# Mutating a nanobody against TerB

The target is tellurite resistance protein TerB from Bacteroidota, possibly a single domain of it.

Target sequence: MNQNYQLGLLHLVHLLIGADGIIDIRELEALCKITADEKISDEVLRFFEETKSNKSEREIYDSGLEHLQLCSDQEKLKIFALLYCLSEIDGRVHVKEIRLLLYSINSAGIGFNDVVNYAKMNPSALS

Starting nanobody, numbered sequentially along the chain: QVQLQESGGGLVQPGGSLRLSCAASGLTFDLLLLGWFRQAPGKEREFVAMIVWGSPLTDYADSVKGRFTISRDNGKNTVYLQMDSLKPEDTAVYYCAALVVLDPFEPSESDILSWGQGTQVTVSS

Folding the sequences together gives this model.
Amino acid sequence: MNQNYQLGLLHLVHLLIGADGIIDIRELEALCKITADEKISDEVLRFFEETKSNKSEREIYDSGLEHLQLCSDQEKLKIFALLYCLSEIDGRVHVKEIRLLLYSINSAGIGFNDVVNYAKMNPSALS
Amino acid sequence: QVQLQESGGGLVQPGGSLRLSCAASGLTFDLLLLGWFRQAPGKEREFVAMIVWGSPLTDYADSVKGRFTISRDNGKNTVYLQMDSLKPEDTAVYYCAALVVLDPFEPSESDILSWGQGTQVTVSS
């Protein structure tokens, strides 16, 4: 398990779920599944919680991107496919979530179509 | 370069329906959003609805949720706005727009790549 992969994922999932200020139970269930499937340890979770305290959303985002830049292209693709699936859970996506997702994919140098195709080929990640 | 052409505007009575179309050409998949905005006389242009090109992800202004539906036709490069239960306050020029995301948190006018010429929707008895 690459800690940059896990922390990059946690930073971006945190921002995506919280973007509209409404916490959906399906999103929380998906977060729990992601944490378990990616074998994210309590140590990494505590580190993330401590690191994000006293940080603005933009500071948390910048930290997430720093972690992603240390990931392989395959790791980045997997992260964005998970985020895409999370944003698609009930078709209920706020423009703030869409902006975050699209900007992040472009900043990472990953093709949006590659993300969508990967998600379609690996749908069980969140279902 | 992205070019957009709207159609489908017109005069309708309150409670009626219209379907707007936006034909797009020159599209790329580099973070493209397609959306509808509207401008009533004497008011600033306001967001109505948007769709992510290549996915089912959509969003709506609160004032139109449940009445308007944005969609696209796969293969026709066309975005639609189905407007049901129309009210006099929906009277406006409706513009199709193509957008890219330039900042993850702050929308701006710089996000807009292209506007259509607009189509008039008038709701009156």
């Amino acid at each position: 398990m690459n800690q940059n992969y896990q922390l990059g994922l946690l930073h971006l999932v945190h921002l995506l779920i919280g973007a509209d200020g409404i916490i959906d139970i399906r999103e929380l269930e998906a977060l729990c599944k992601i944490t378990a499937d990616e074998k994210i340890s309590d140590e990494v979770l505590r580190f993330f919680e401590e690191t994000k305290s006293n940080k603005s959303e933009r500071e948390i985002y910048d930290s997430g991107l720093e972690h992603l830049q240390l990931c392989s292209d395959q790791e980045k693709l997997k992260i964005f496919a998970l985020l895409y699936c999370l944003s698609e859970i009930d078709g209920r996506v706020h423009v703030k979530e869409i902006r975050l997702l699209l900007y992040s994919i472009n900043s990472a140098g990953i093709g949006f179509n590659d993300v969508v195709n990967y998600a379609k080929m690996n749908p069980s990640a969140l279902s | 370069q992205v070019q957009l052409q709207e159609s489908g505007g017109g005069l309708v009575q309150p409670g009626g329906s219209l379907r707007l179309s936006c034909a797009a050409s020159g599209l790329t998949f580099d973070l493209l959003l397609l959306g509808w905005f509207r401008q009533a006389p004497g008011k600033e242009r306001e967001f109505v609805a948007m769709i992510v090109w290549g996915s089912p992800l959509t969003d709506y202004a609160d004032s139109v949720k449940g009445r308007f539906t944005i969609s696209r036709d796969n293969g026709k490069n066309t975005v639609y706005l189905q407007m049901d239960s129309l009210k006099p306050e929906d009277t406006a020029v409706y513009y199709c727009a193509a957008l890219v995301v330039l900042d993850p948190f702050e929308p701006s006018e710089s996000d807009i790549l292209s506007w259509g010429q607009g189509t008039q929707v008038t709701v009156s008895s």

Nothing here is measured in a lab: every structure is predicted, and each effect is judged from the computed interface.

1. What do E106I and D111N, both in CDR3, do to the starting design? Computed binding goes down sharply, and no reliable pose emerges. Both original residues engage target R99, E106 through a backbone hydrogen bond and D111 through a salt bridge. Removing two negative charges near this arginine is a plausible cause, though their shares cannot be separated. The starting design remains the current lead.

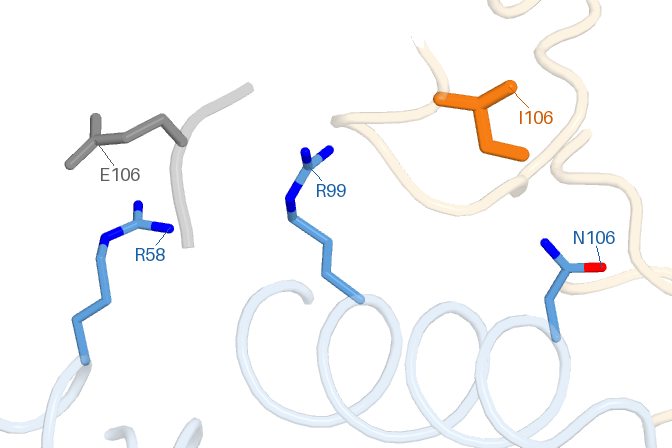
E106I laid onto the earlier design's pose near target R58, R99 and N106, with the old side chain gray, the new one orange and target residues blue. Throughout, dashed lines are the polar contacts of just the one model drawn; a bond that most other predictions lack is treated as absent in the text.

2. How does a variant with F29L in CDR1, W53M in CDR2 and E106L in CDR3 fare? Computed binding falls steeply, leaving the pose uncertain. F29 has no steady target contact and W53 only grazes target F112, although both aromatics may support their loops. This variant and the previous one each make position 106 hydrophobic beside target R99, which is suggestive, but neither isolates that mutation.

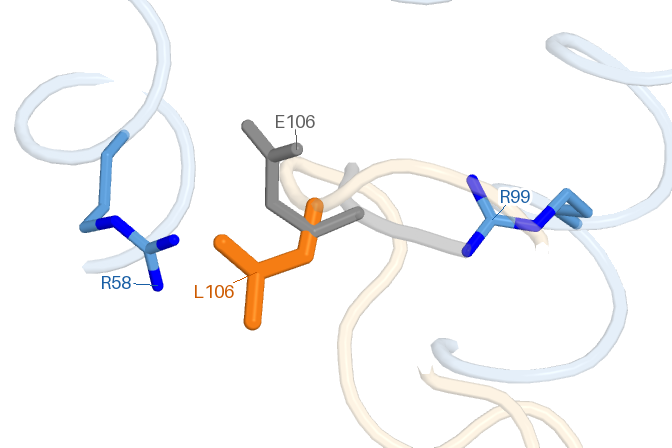
E106L with target R58 and R99.

3. What follows from P56T alone, in CDR2? Computed binding holds steady. The proline brushes target Y84 and E88, and the threonine forms a hydrogen bond to E88. A bond at the edge of an interface may gain little over the bonds both partners already make with water. The mutation is not kept.

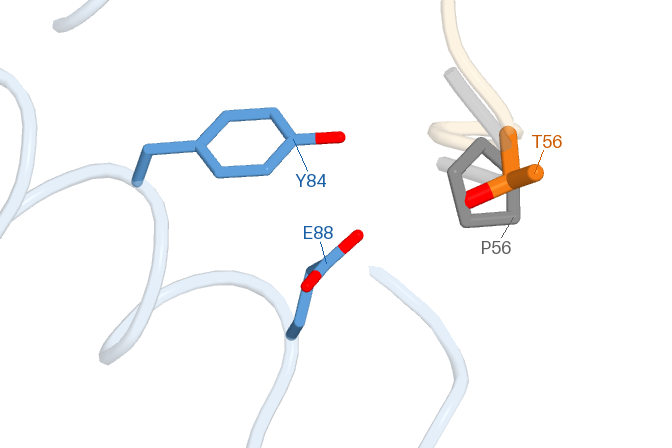
P56T with target Y84 and E88.

4. And if P56N is combined with L102I in CDR3? Computed binding stays about the same. N56 loses the proline's faint contacts, while I102 skims target R99 and Y103 just as the leucine does. Neither binder position seems to carry much of the interface, and the current lead stands.

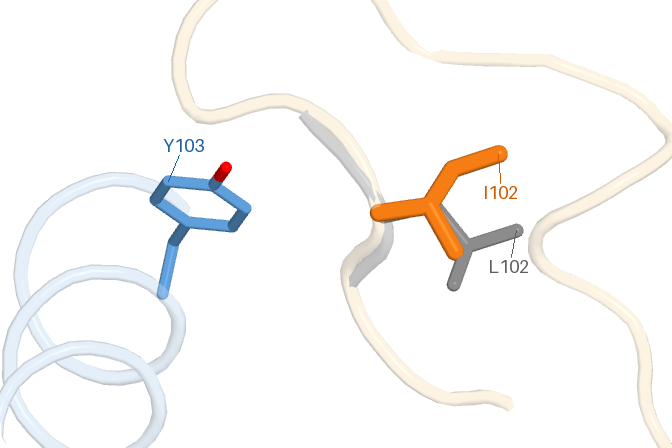
L102I with target Y103.

5. What is the effect of L31F and L33M in CDR1, together with F105V in CDR3? Computed binding goes down a long way, with no dependable pose. In the current lead, both leucines rest on target L102, L31 also meets target N106, and F105 lies against target E57, R58 and Y61. Valine probably cannot cover the surface that the ring does, but the larger residue at 31 or the methionine at 33 could also disturb the fit.

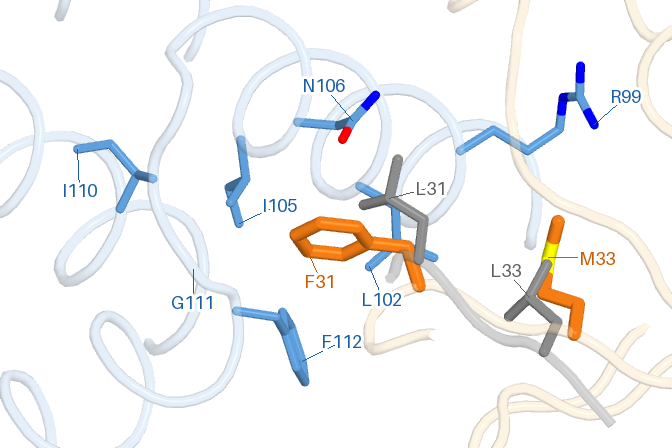
L31F and L33M with target R99, L102, I105, N106 and F112 among the residues drawn.

6. Where do L57N in CDR2 and L102F in CDR3 take the design? Computed binding drops heavily, and the model cannot settle on a pose. L57 nestles against target Y84, E88 and V93, whereas binder L102 makes only glancing contact. Replacing a well-packed leucine with polar asparagine is the likelier cause, though a bulky ring at 102 may contribute.

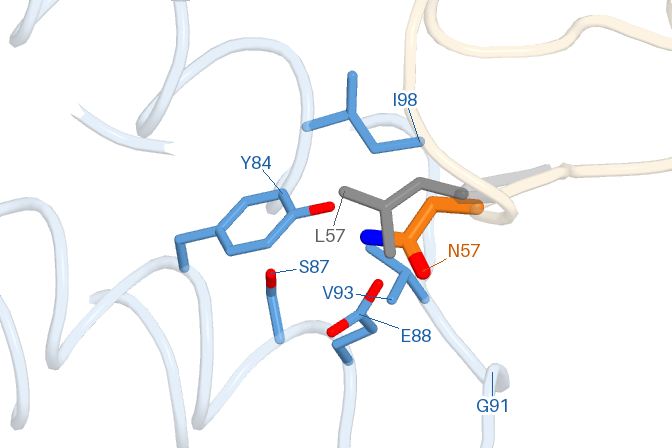
L57N laid onto the earlier design's pose, with target Y84, E88, V93 and I98 among its neighbors.

7. What does the single CDR3 mutation D103L do? Computed binding goes down sharply, and the pose becomes unreliable. D103 forms a salt bridge with target R58, and its backbone hydrogen-bonds to target R99. Leucine is similar in size but cannot pair with a charge, so this spot between two arginines appears to favor an acid.

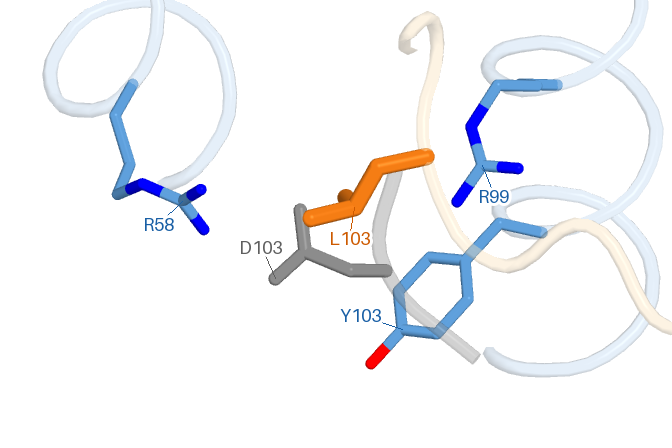
D103L laid onto the earlier design's pose near target R58, R99 and Y103.

8. How do T58S in CDR2 and L102Q in CDR3 compare with the current lead? Computed binding goes up. S58 grazes target V93 and I98, and Q102 grazes target R99 and Y103, just like the residues they replace. Binder V101 even loses its packing on target L102, as does binder P104 on target L100. The contacts do not explain the gain, and neither mutation can be credited alone. Both enter the current lead.

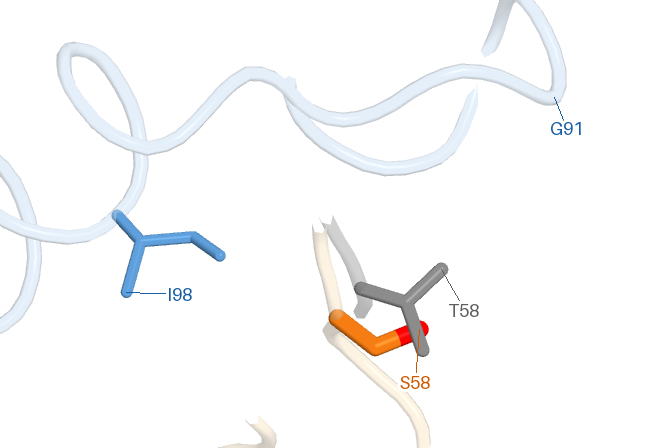
T58S with target G91 and I98.

9. What comes of S58D and D59Y in CDR2, plus D103N in CDR3? Computed binding falls far, with no trustworthy pose. S58 has only light contacts, but D59 sits against target H94 and V95 and hydrogen-bonds to the V95 backbone. Tyrosine is probably too long to preserve that arrangement, and asparagine at 103 lacks the charge that pairs with target R58. Either loss, or the new acid at 58, could be responsible.

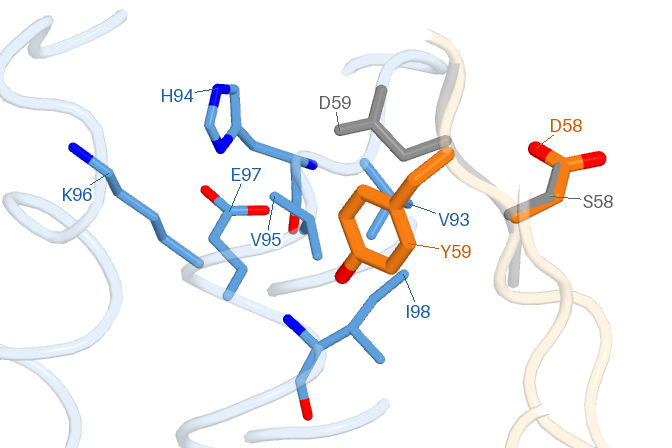
D59Y and S58D laid onto the earlier design's pose beside target V93 through I98.

10. What happens with V101P, in CDR3? Computed binding goes up. Valine packs against target R99 and Y103, while proline keeps only R99, and binder P107 also loses its packing on that arginine. Added contact is therefore not the explanation. Proline restricts the backbone and may hold the loop in a suitable shape. V101P joins the current lead.

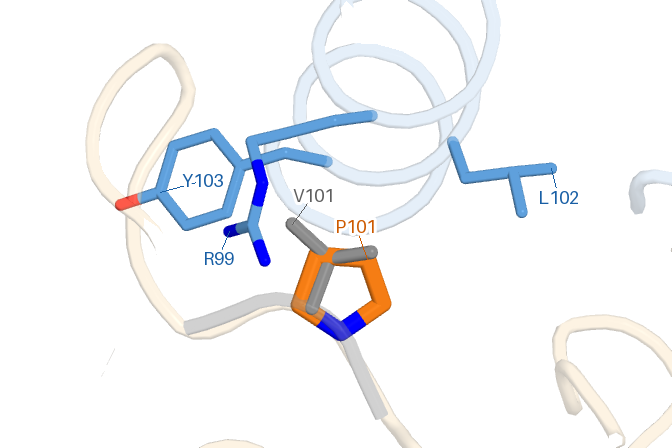
V101P with target R99, L102 and Y103.

11. What about V52R on its own, in CDR2? Computed binding goes down steeply, and no clear pose remains. V52 lies against target L102 and F112, a hydrophobic patch. Arginine probably brings too much length there, along with a charge that is costly to bury.

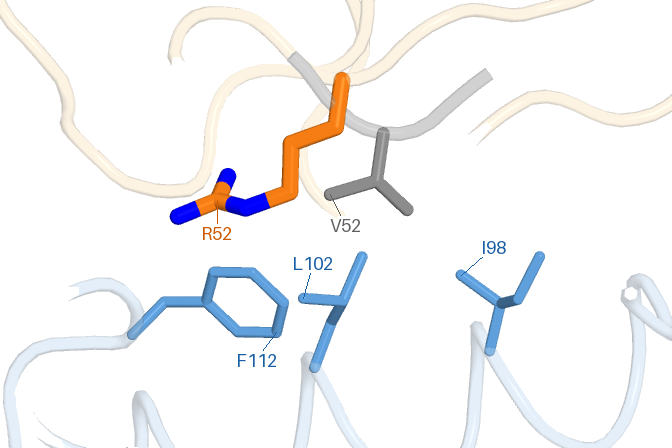
V52R with target I98, L102 and F112.

12. How does the design respond to L31N in CDR1, with V52A and G54V in CDR2? Computed binding goes up. N31 trades the leucine's packing on target L102, I105, N106 and F112 for light touches on L102 and N106, and A52 only grazes F112. Meanwhile, V54 packs on F112, which glycine hardly reaches. Binder D30 gains contact with target G111, and binder S55 loses a hydrogen bond to target Y84. Smaller residues at 31 and 52 may let the loops resettle around F112, but no mutation is isolated. All three are carried forward.

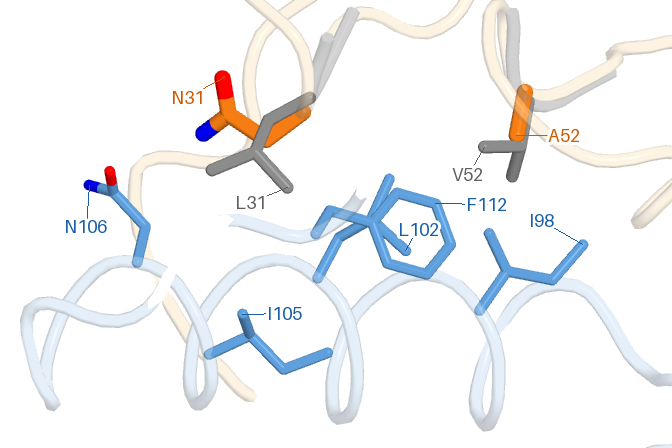
L31N and V52A with target I98, L102, I105, N106 and F112.

13. What do the CDR1 mutations F29Y and L32I bring? Computed binding is essentially unchanged. Position 29 has no steady target contact with either ring, and I32 loses a faint touch on target L102. Binder D59 picks up packing on target V93, without evident benefit. These conservative swaps seem too peripheral to matter, and neither is kept.

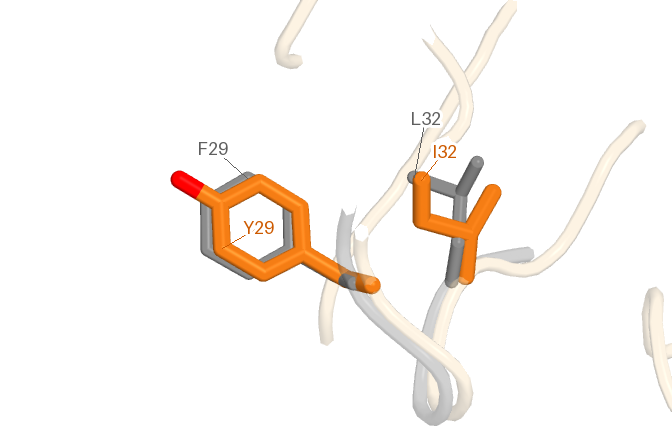
L32I and F29Y, with no target residue close enough to be drawn.

14. What results from D59Y in CDR2, with P101W and P104Y in CDR3? Computed binding drops sharply, and the pose is left in doubt. The current lead has D59 bonded to the backbone of target V95, P101 against target R99, and P104 against target Y61 and Y103. Three large aromatics may crowd these sites, and losing two prolines may loosen CDR3. D59Y is shared with variant 9, but has other mutations alongside it both times.

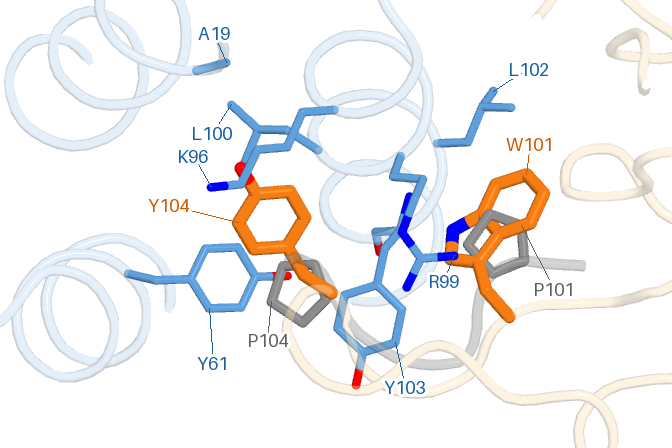
P104Y and P101W with target Y61, R99, L100, L102 and Y103 among the residues drawn.

15. How does S55W, in CDR2, fare by itself? Computed binding goes down. Serine packs on target Y84 and F112. Tryptophan keeps both, adds target L101, I105, V115 and V116, and hydrogen-bonds to the F112 backbone, while binder N31 also gains packing on F112. However, binder D30 loses its contact with target G111 and its hydrogen bonds to the backbone of target F112 and N113. The large ring seems to shift the fit at the expense of a more valuable polar anchor.

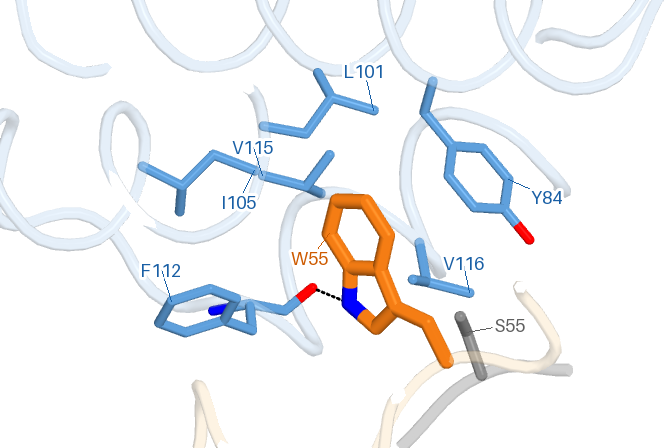
S55W with target Y84, L101, I105, F112, V115 and V116.

16. What is the outcome of L34I in CDR1, V54G in CDR2 and D103G in CDR3? Computed binding goes down by a wide margin. Position 34 has no steady target contact before or after. G54 gives up the valine's packing on target F112, merely brushing F112, N113 and V116. G103 retains the backbone hydrogen bond to target R99 but loses the salt bridge to target R58, and binder F105 loses contact with target L15. The missing acid fits the result of D103L, though the missing valine may matter too.

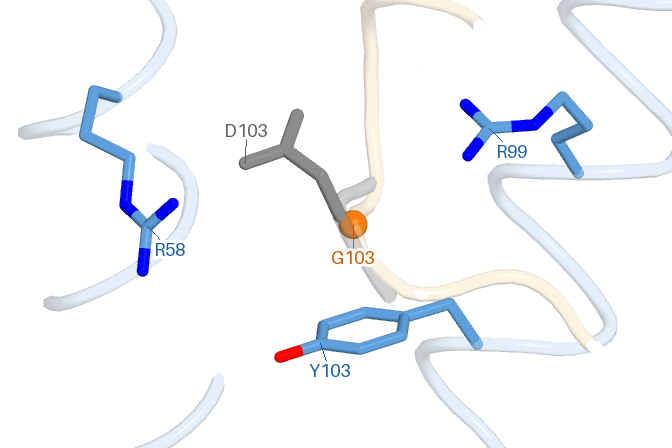
D103G with target R58, R99 and Y103.

17. What do L57G and D59E in CDR2 do alongside P101A in CDR3? Computed binding falls steeply, with no reliable placement on the target. Glycine removes the side chain that packs on target Y84, E88, V93 and I98. Glutamate keeps the charge at 59, but its extra length may spoil the bond to the target V95 backbone. Alanine frees the backbone at 101, beside target R99. Any of these could contribute.

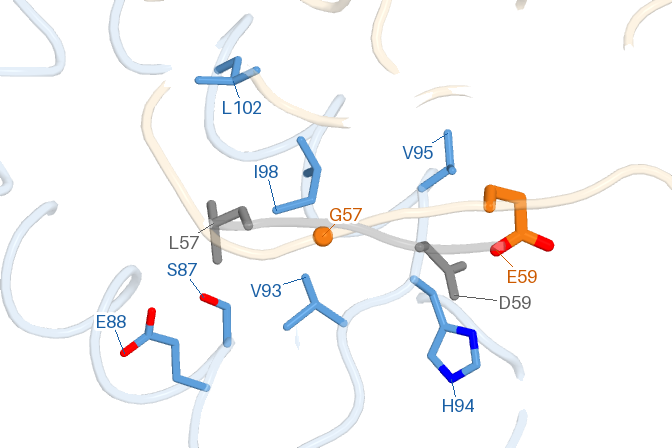
L57G and D59E with target E88, V93, H94, V95 and I98 among the residues drawn.

18. What follows from D30Y in CDR1, with M50I and D59M in CDR2? Computed binding goes down greatly. Y30 makes no steady target contact, forfeiting the aspartate's packing on target G111 and F112 and its bonds to the F112 and N113 backbone. I50 loses the methionine's packing on target V95 and only grazes target I98. M59 still packs on target H94 and V95 but lacks the hydrogen bond. Losing two polar anchors is a likely explanation, although M50I may share the blame.

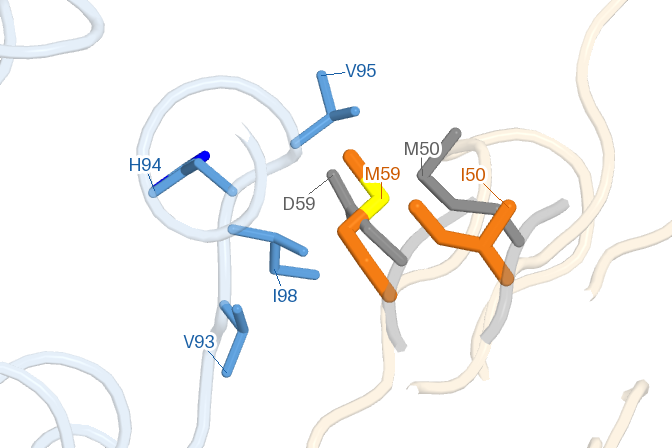
D59M and M50I with target V93, H94, V95 and I98.

The best design overall is variant 12, which carries L31N, V52A, G54V, T58S, V101P and L102Q. Its computed binding is far above that of the starting design, and its interface is predicted with confidence.

Final sequence: QVQLQESGGGLVQPGGSLRLSCAASGLTFDNLLLGWFRQAPGKEREFVAMIAWVSPLSDYADSVKGRFTISRDNGKNTVYLQMDSLKPEDTAVYYCAALVPQDPFEPSESDILSWGQGTQVTVSS

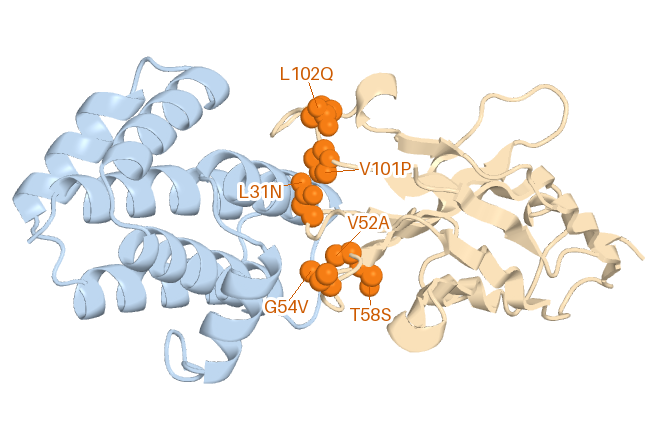
The whole final complex, with the target pale blue, the binder pale orange and the side chains that differ from the start as orange spheres.

The predictions favor a binder that meets this target's arginines with acids: D103 for target R58, which has the most direct support, and D111 for target R99. Binder E106 adds a backbone hydrogen bond to R99. They also favor short aspartates at 30 and 59, bonded to the target backbone at F112 and N113 and at V95, respectively.

Between these anchors, the favored packing uses binder L33 on target I98 and L102, M50 on target V95, V54 on target F112, and L57 on target Y84, E88, V93 and I98. In CDR3, proline is preferred to valine at 101, while P104 and F105 cover target Y61. Many of these positions change only in combination, so their individual importance is less certain. Binder positions 29, 32 and 56 tolerate the modest swaps tried, and framework K65 remains near the like-charged target R92, with untested effect.

The predictions argue against removing the anchoring acids, stripping away the leucine at 57, placing a long charged side chain at 52, or putting a bulky ring at 55. Added contacts are not favored when they come at the cost of the hydrogen bonds to the target's backbone.